The starting design was an 82-residue minibinder against the tail completion protein gp17 from Alphaproteobacteria.

Target sequence: MNSEQGAAGALVSALVTVLREVAGLSQVSDGIPLQAGDAAAVIEAGPETDWGFKGGEGAEVRVAILVTCGGETPARARLLVERTRAAVATIGPDLAGWTLVGLTMLRSRVVREAGPKWIAVVEYRARMMRATVLG

Starting binder sequence: SRLAELALKVARNAGNPKRARRAAKPLRRYLRENSEYVDYNDDEEEEEEEEDDDDGYSASSGLFVVFVLALYFARLAELQQQ

The binder's short strand paired with a target strand, forming backbone hydrogen bonds from E36, V38 and Y40 to target V110, S108 and L106, respectively. Binder E36 also formed a salt bridge with target R78. The binder's fourth helix laid F64, V65, V68, L71, Y72 and F73 across the target's sheet, while its N-terminus rested by target E113.

All structures and binding effects described here were computed, and none is an experimental observation. Every mutation was in the binder, and each design was built on and compared with the running best.

## Design 1

E48W, F64L, Y72N and F73V were together predicted to be severely damaging. No reliable binding mode emerged. Three aromatic side chains of the fourth helix had been replaced, including F64, which had covered target G46, R62, V63, A64 and E123. Lost packing was a plausible cause.

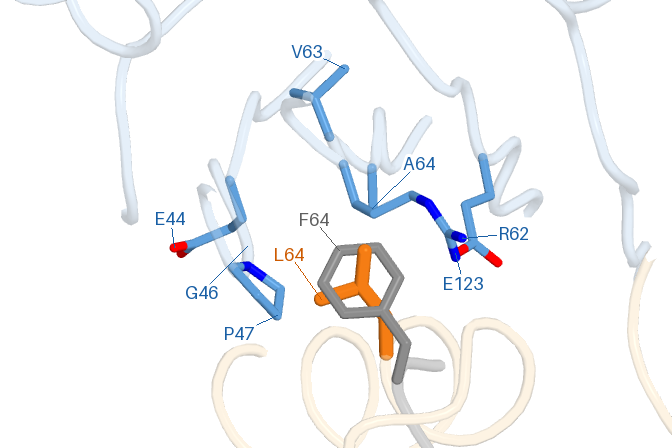
F64L near target G46, R62, A64 and E123, with the old side chain gray, the new one orange and target residues blue. Each close-up shows one of several predicted models, with close polar atoms joined by dashes; the discussion ignores those that don't recur across predictions.

## Design 2

With L3A, Y37R, E48I and R75L, predicted affinity was far lower. The binder could not be placed with confidence. Y37 had lain against target R107 and R109, where another arginine might be repelled, and L3 and R75 had contacted target E113 and I32, respectively.

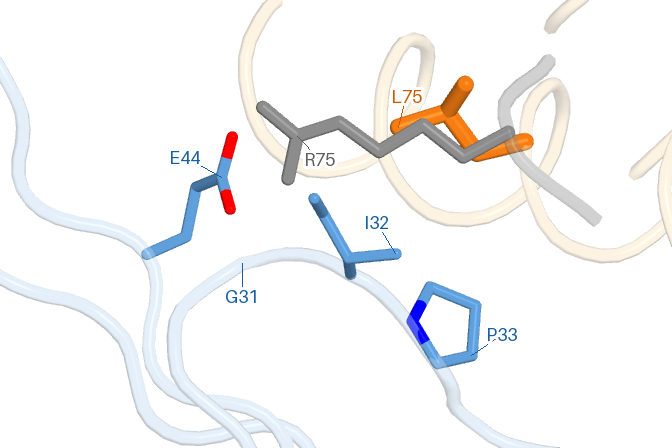
R75L, overlaid on the earlier design's pose, near target I32, P33 and E44.

## Design 3

The combination of E48Y, V68F, Y72N and L79M greatly underperformed in silico. Its position on the target was uncertain. Both V68 and Y72 had touched target L66, so enlarging one and making the other small and polar may have spoiled the helix's fit.

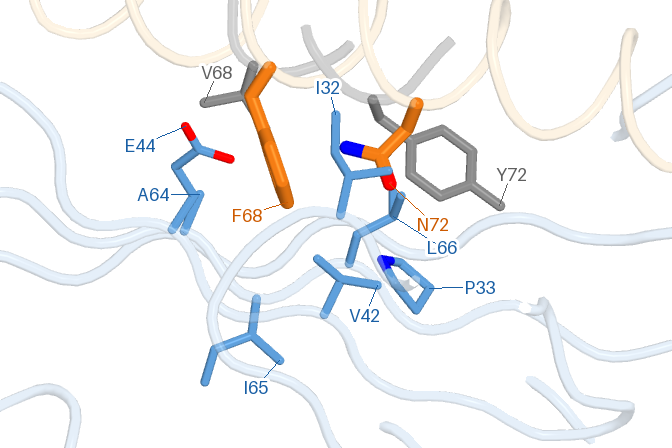
V68F and Y72N near target E44, A64 and L66.

## Design 4

L3F, F64L and L69P were predicted to weaken binding sharply. The contacts explained little, since L64 kept the partners of F64 and F3 added target V111 and I119. P69 touched target V121, but proline lacks a backbone amide hydrogen and may have destabilized the fourth helix.

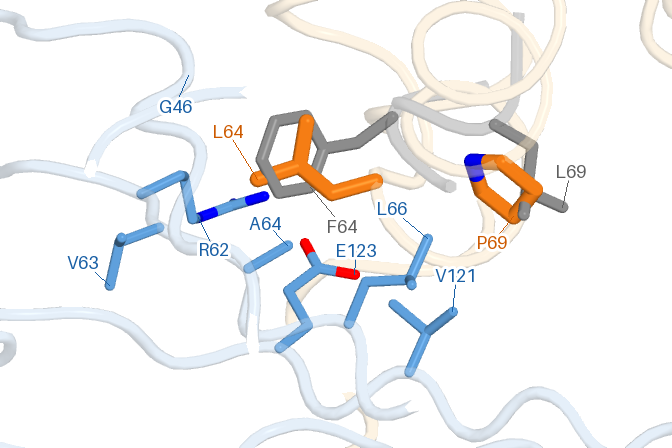
F64L and L69P near target R62, A64, L66 and V121.

## Design 5

D39Y, Y40Q, E44A and L76R were predicted to be advantageous, and all four were carried into the new running best. In the strand, D39 had only grazed the target, whereas Y39 lay against target M105 and L106 and hydrogen-bonded through its backbone to S108. Q40 gave up the tyrosine's contacts with target R85, M105 and L106 and met R107 instead.

In the third helix, A44 gained a contact with target L106, while R76 in the fourth made no lasting contact. Better coverage of the hydrophobic M105 and L106 may have helped, although no mutation was isolated.

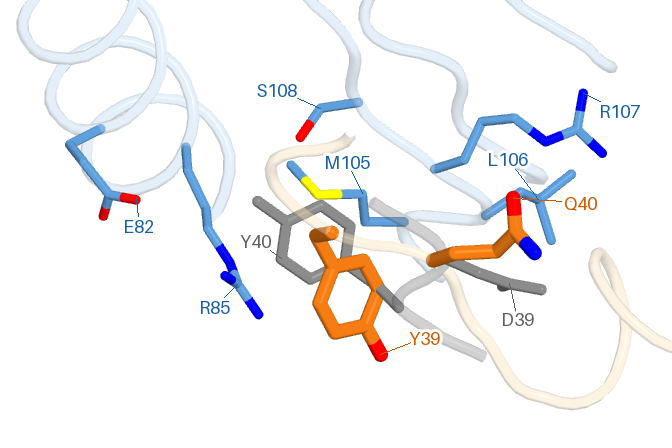
Y40Q and D39Y near target M105, L106, R107 and S108.

## Design 6

Predicted affinity was lower with E36D, N41D and S61H. The shorter D36 kept its backbone bond to target V110 but lost the R78 salt bridge, and H61 lost the serine's hydrogen bond to target R107. D41 retained the pairing with target L106, making the two lost polar interactions the likelier explanation.

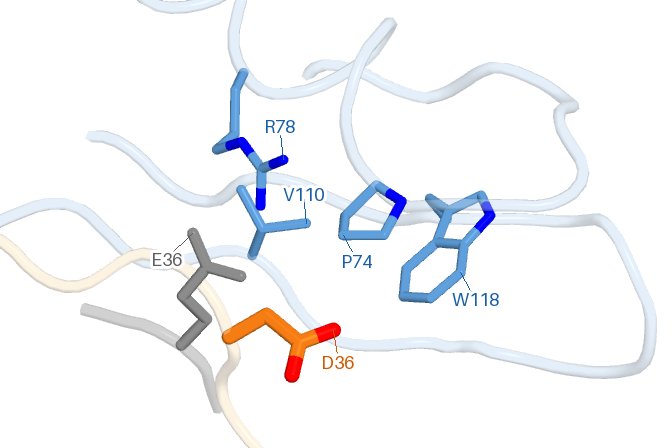
E36D near target P74, R78 and V110.

## Design 7

Y39E, R75W and R76W were predicted to diminish binding substantially. E39 gained a salt bridge with target R85 but no longer covered L106, and binder E36 lost its bridge to target R78. The tryptophans reached the target loop spanning I32 to A36, which apparently did not compensate.

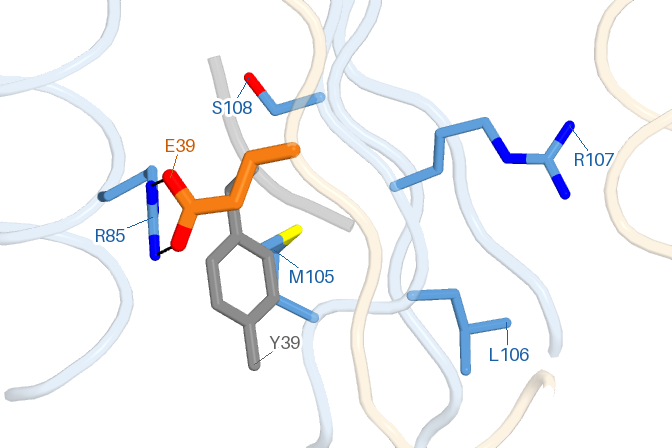
Y39E near target R85, M105 and L106.

## Design 8

The design carrying L3Y, Y39M and R76F underperformed in silico by a wide margin. M39 retained target M105 but lost L106, suggesting that a flexible hydrophobic chain did not replace the ring. F76 reached the target loop around P33, while Y3 only brushed target V111 and binder S1 lost its hold on target E113 and A114.

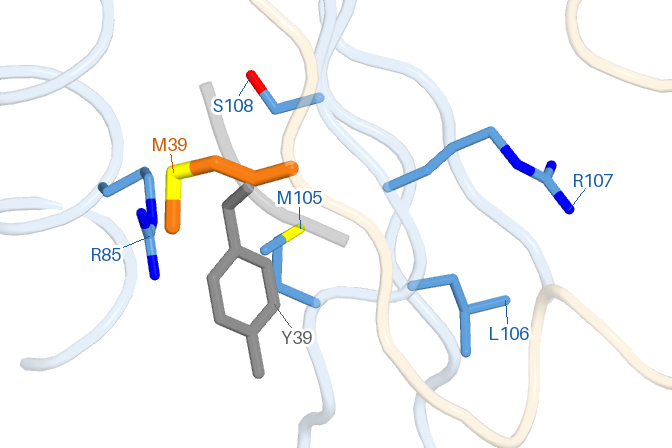
Y39M near target M105, L106 and S108.

## Design 9

N41F, E48G, L71F and R76E were predicted to be highly damaging. F41 touched target M105 but lost the backbone bond to L106 that had extended the strand pairing. E76 brought a negative charge close to target E113, and G48 may have loosened the third helix. Any of these could have outweighed the firmer contact of F71 with target E44.

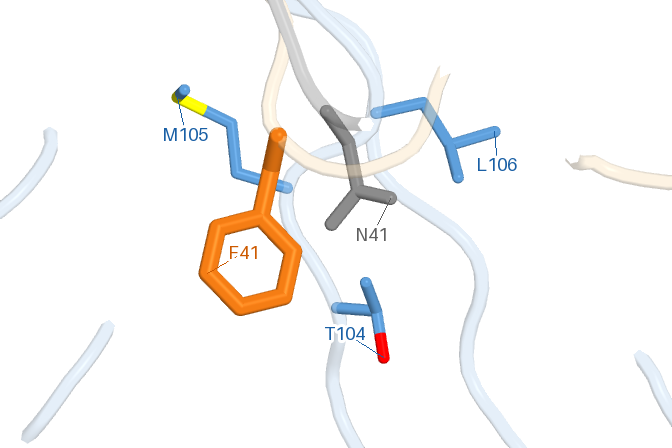
N41F near target T104, M105 and L106.

## Design 10

S1D, E48P, V68K and Y72E gave a much lower predicted affinity. No dependable complex was obtained. V68 and Y72 had covered a largely nonpolar patch including target I32, A64 and L66, where burying charges would probably be costly. P48 also put a proline into a helix.

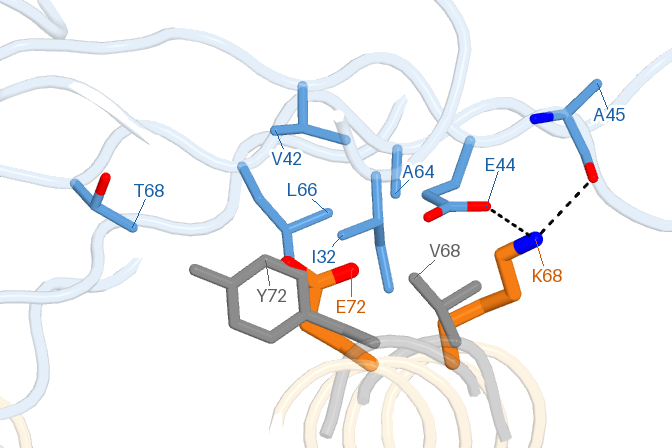
Y72E and V68K near target I32, E44, A64 and L66.

## Design 11

Y39D, D55E, L71A and L79Q were predicted to weaken binding. D39 formed a salt bridge with target R85 but left M105 and L106, and binder A44 also lost target L106. Q79 added hydrogen bonds to the backbone of target P33 and L34, while E55 and A71 made little or no contact. As in design 7, charge pairing seemed a poor exchange for the tyrosine's packing.

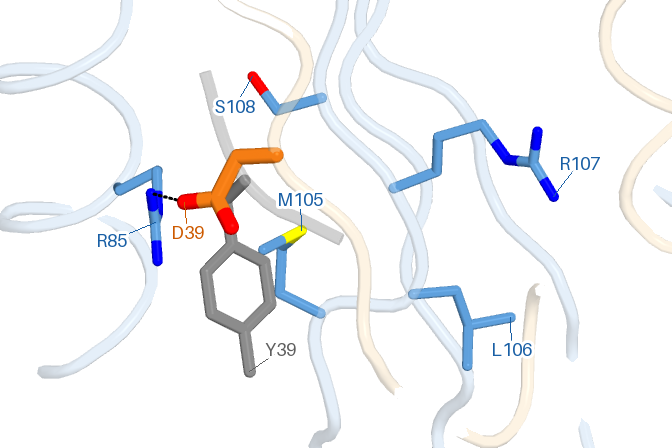
Y39D near target R85, M105 and L106.

## Design 12

E36Q, S61H and V68Y together underperformed in silico. The neutral Q36 lost the salt bridge to target R78, and H61 again lacked the hydrogen bond to target R107. The bulkier Y68 exchanged target L66 for G46 and E123, possibly disturbing the seating of the helix.

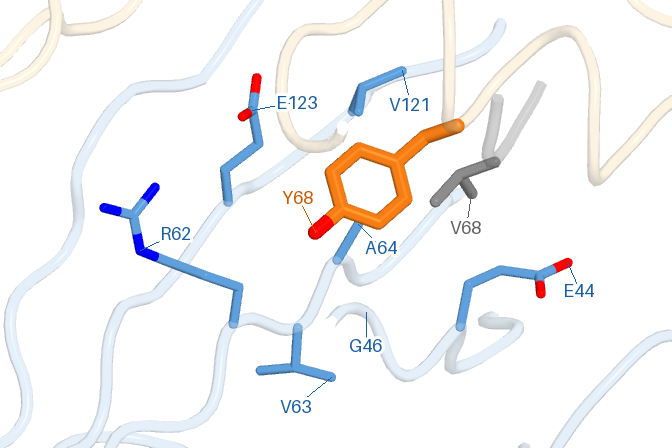
V68Y near target E44, G46, A64 and E123.

## Design 13

The neighboring strand and loop mutations Y39D, Q40D and N41T were predicted to diminish binding. D40 stayed against target R107, but D39 and T41 made no persistent contacts. The loss of their backbone bonds to target S108 and L106 suggested that this end of the pairing had frayed.

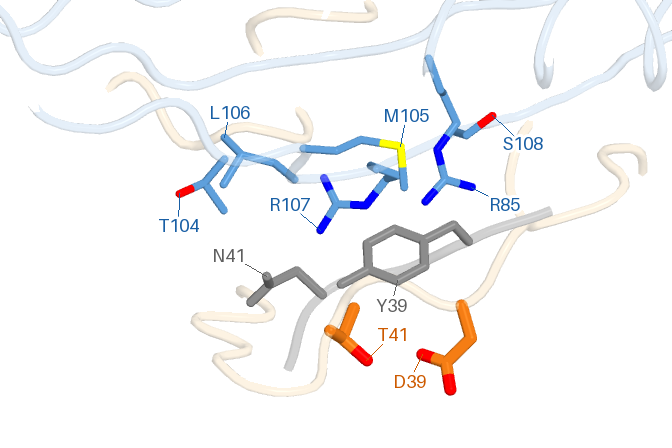
Y39D and N41T near target M105, L106 and S108.

## Design 14

Predicted affinity was far lower for Y39G, V68N and F73N. The binding mode was unresolved. These mutations removed hydrophobic side chains from both the strand and the fourth helix, including the ring that had rested on target E113 and I119, and so probably compromised both surfaces.

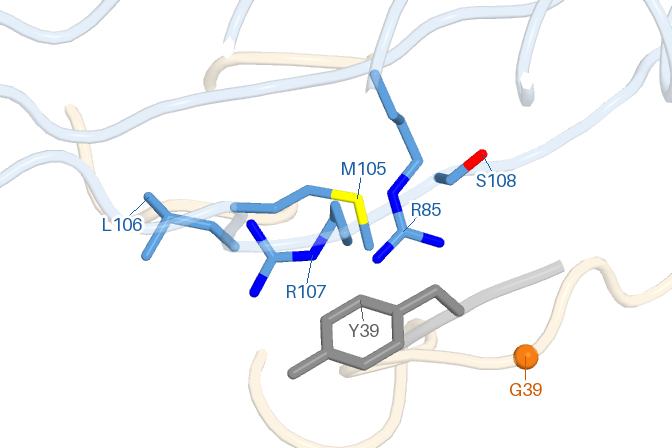
Y39G near target M105, L106 and S108.

## Design 15

E36K, F64Y and F73D were predicted to be very damaging. No trustworthy placement was found. Judging from the earlier contacts, K36 would face target R78 and D73 would face target E113, each pairing like charges. Y64 also added a hydroxyl at a closely fitted position.

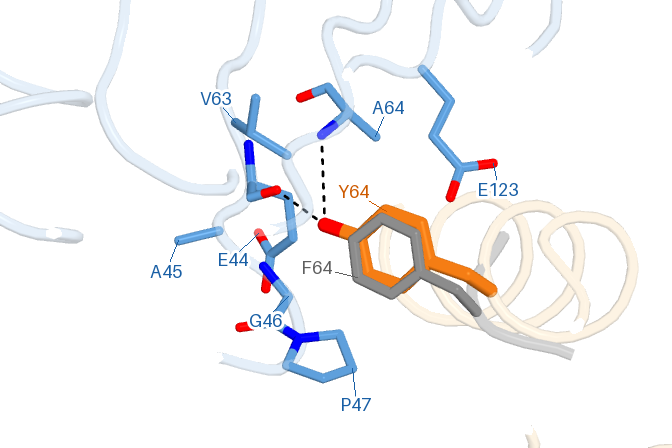
F64Y near target A45, G46, A64 and E123.

## Design 16

V38Q, F64Y and V68N were predicted to weaken binding greatly. Q38 lost the backbone bond to target S108 and touched R109 instead. Y64 lost target A45, V63, A64 and E123, and N68 kept only target E44. Polar groups appeared poorly suited to these sites, though their individual effects could not be separated.

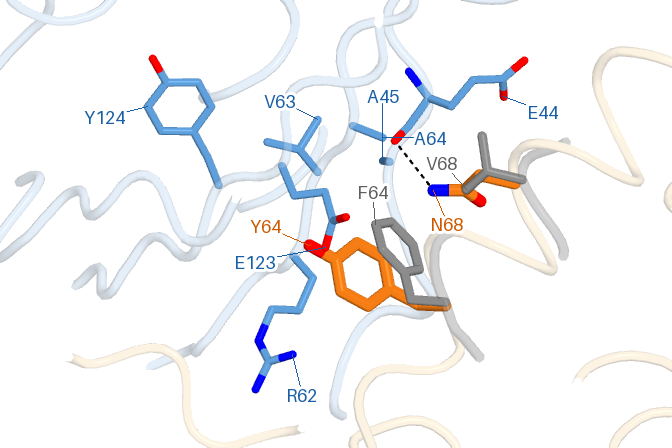
F64Y and V68N near target E44, R62, A64 and E123.

## Design 17

V38L, D43E and L79Q were predicted to boost binding, and this design became the running best. L38 kept the backbone bond to target S108 while its longer side chain reached target R78, V81 and V110, bridging the target's strand and helix. E43 preserved the salt bridge to target R125. Q79 hydrogen-bonded to the backbone of target L34 and touched Q35.

The added packing of L38 was a plausible source of the gain. L79Q had also appeared in the weaker design 11, so its own effect remained unclear.

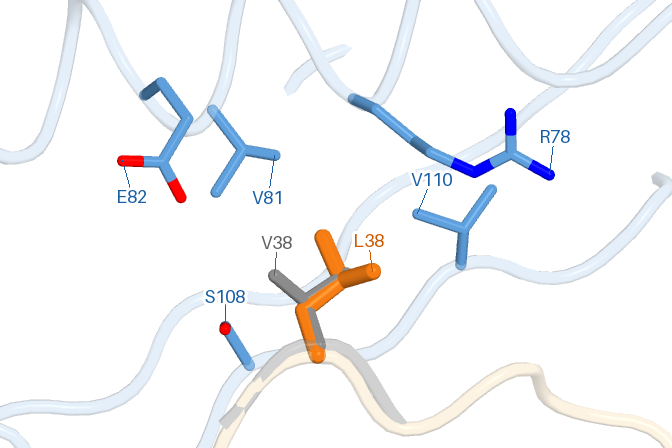
V38L near target R78, V81, S108 and V110.

## Final design and target preferences

Design 17 was the overall best and far outperformed the starting design in silico, with a confidently modelled interface. It carried V38L, D39Y, Y40Q, D43E, E44A, L76R and L79Q.

Final binder sequence: SRLAELALKVARNAGNPKRARRAAKPLRRYLRENSEYLYQNDEAEEEEEEEDDDDGYSASSGLFVVFVLALYFARRAEQQQQ

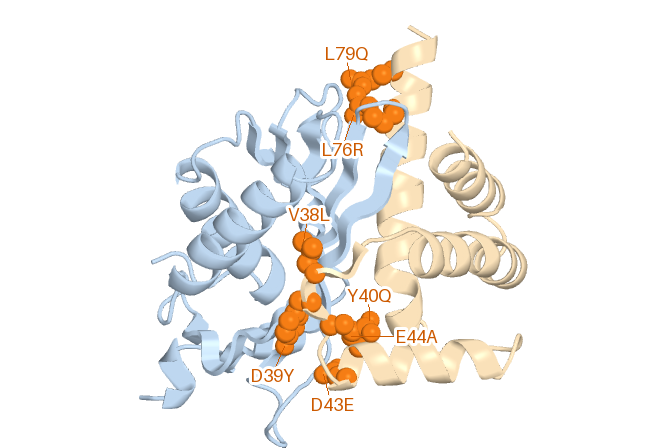
The whole final complex, with the target pale blue, the binder pale orange and side chains that differ from the start as orange spheres.

Because mutations always came in groups, the preferences at single positions were inferred. The predictions favored a binder strand paired with target L106, S108 and V110, carrying glutamate at 36 to reach target R78, leucine at 38 against target V81, and tyrosine at 39 over target M105 and L106. They also favored keeping N41 to extend the pairing. In the final model, binder E43, E47 and E48 complemented target R125, R62 and R107, respectively.

On the fourth helix, the predictions favored phenylalanine at 64 over target G46 and A64, a compact valine at 68 and a tyrosine at 72 against target L66, and phenylalanine at 73 against target I119. They disfavored designs with polar or charged replacements on this face, bulky residues at 68, prolines within helices, like charges facing target R78 or E113, or an acidic residue in place of Y39.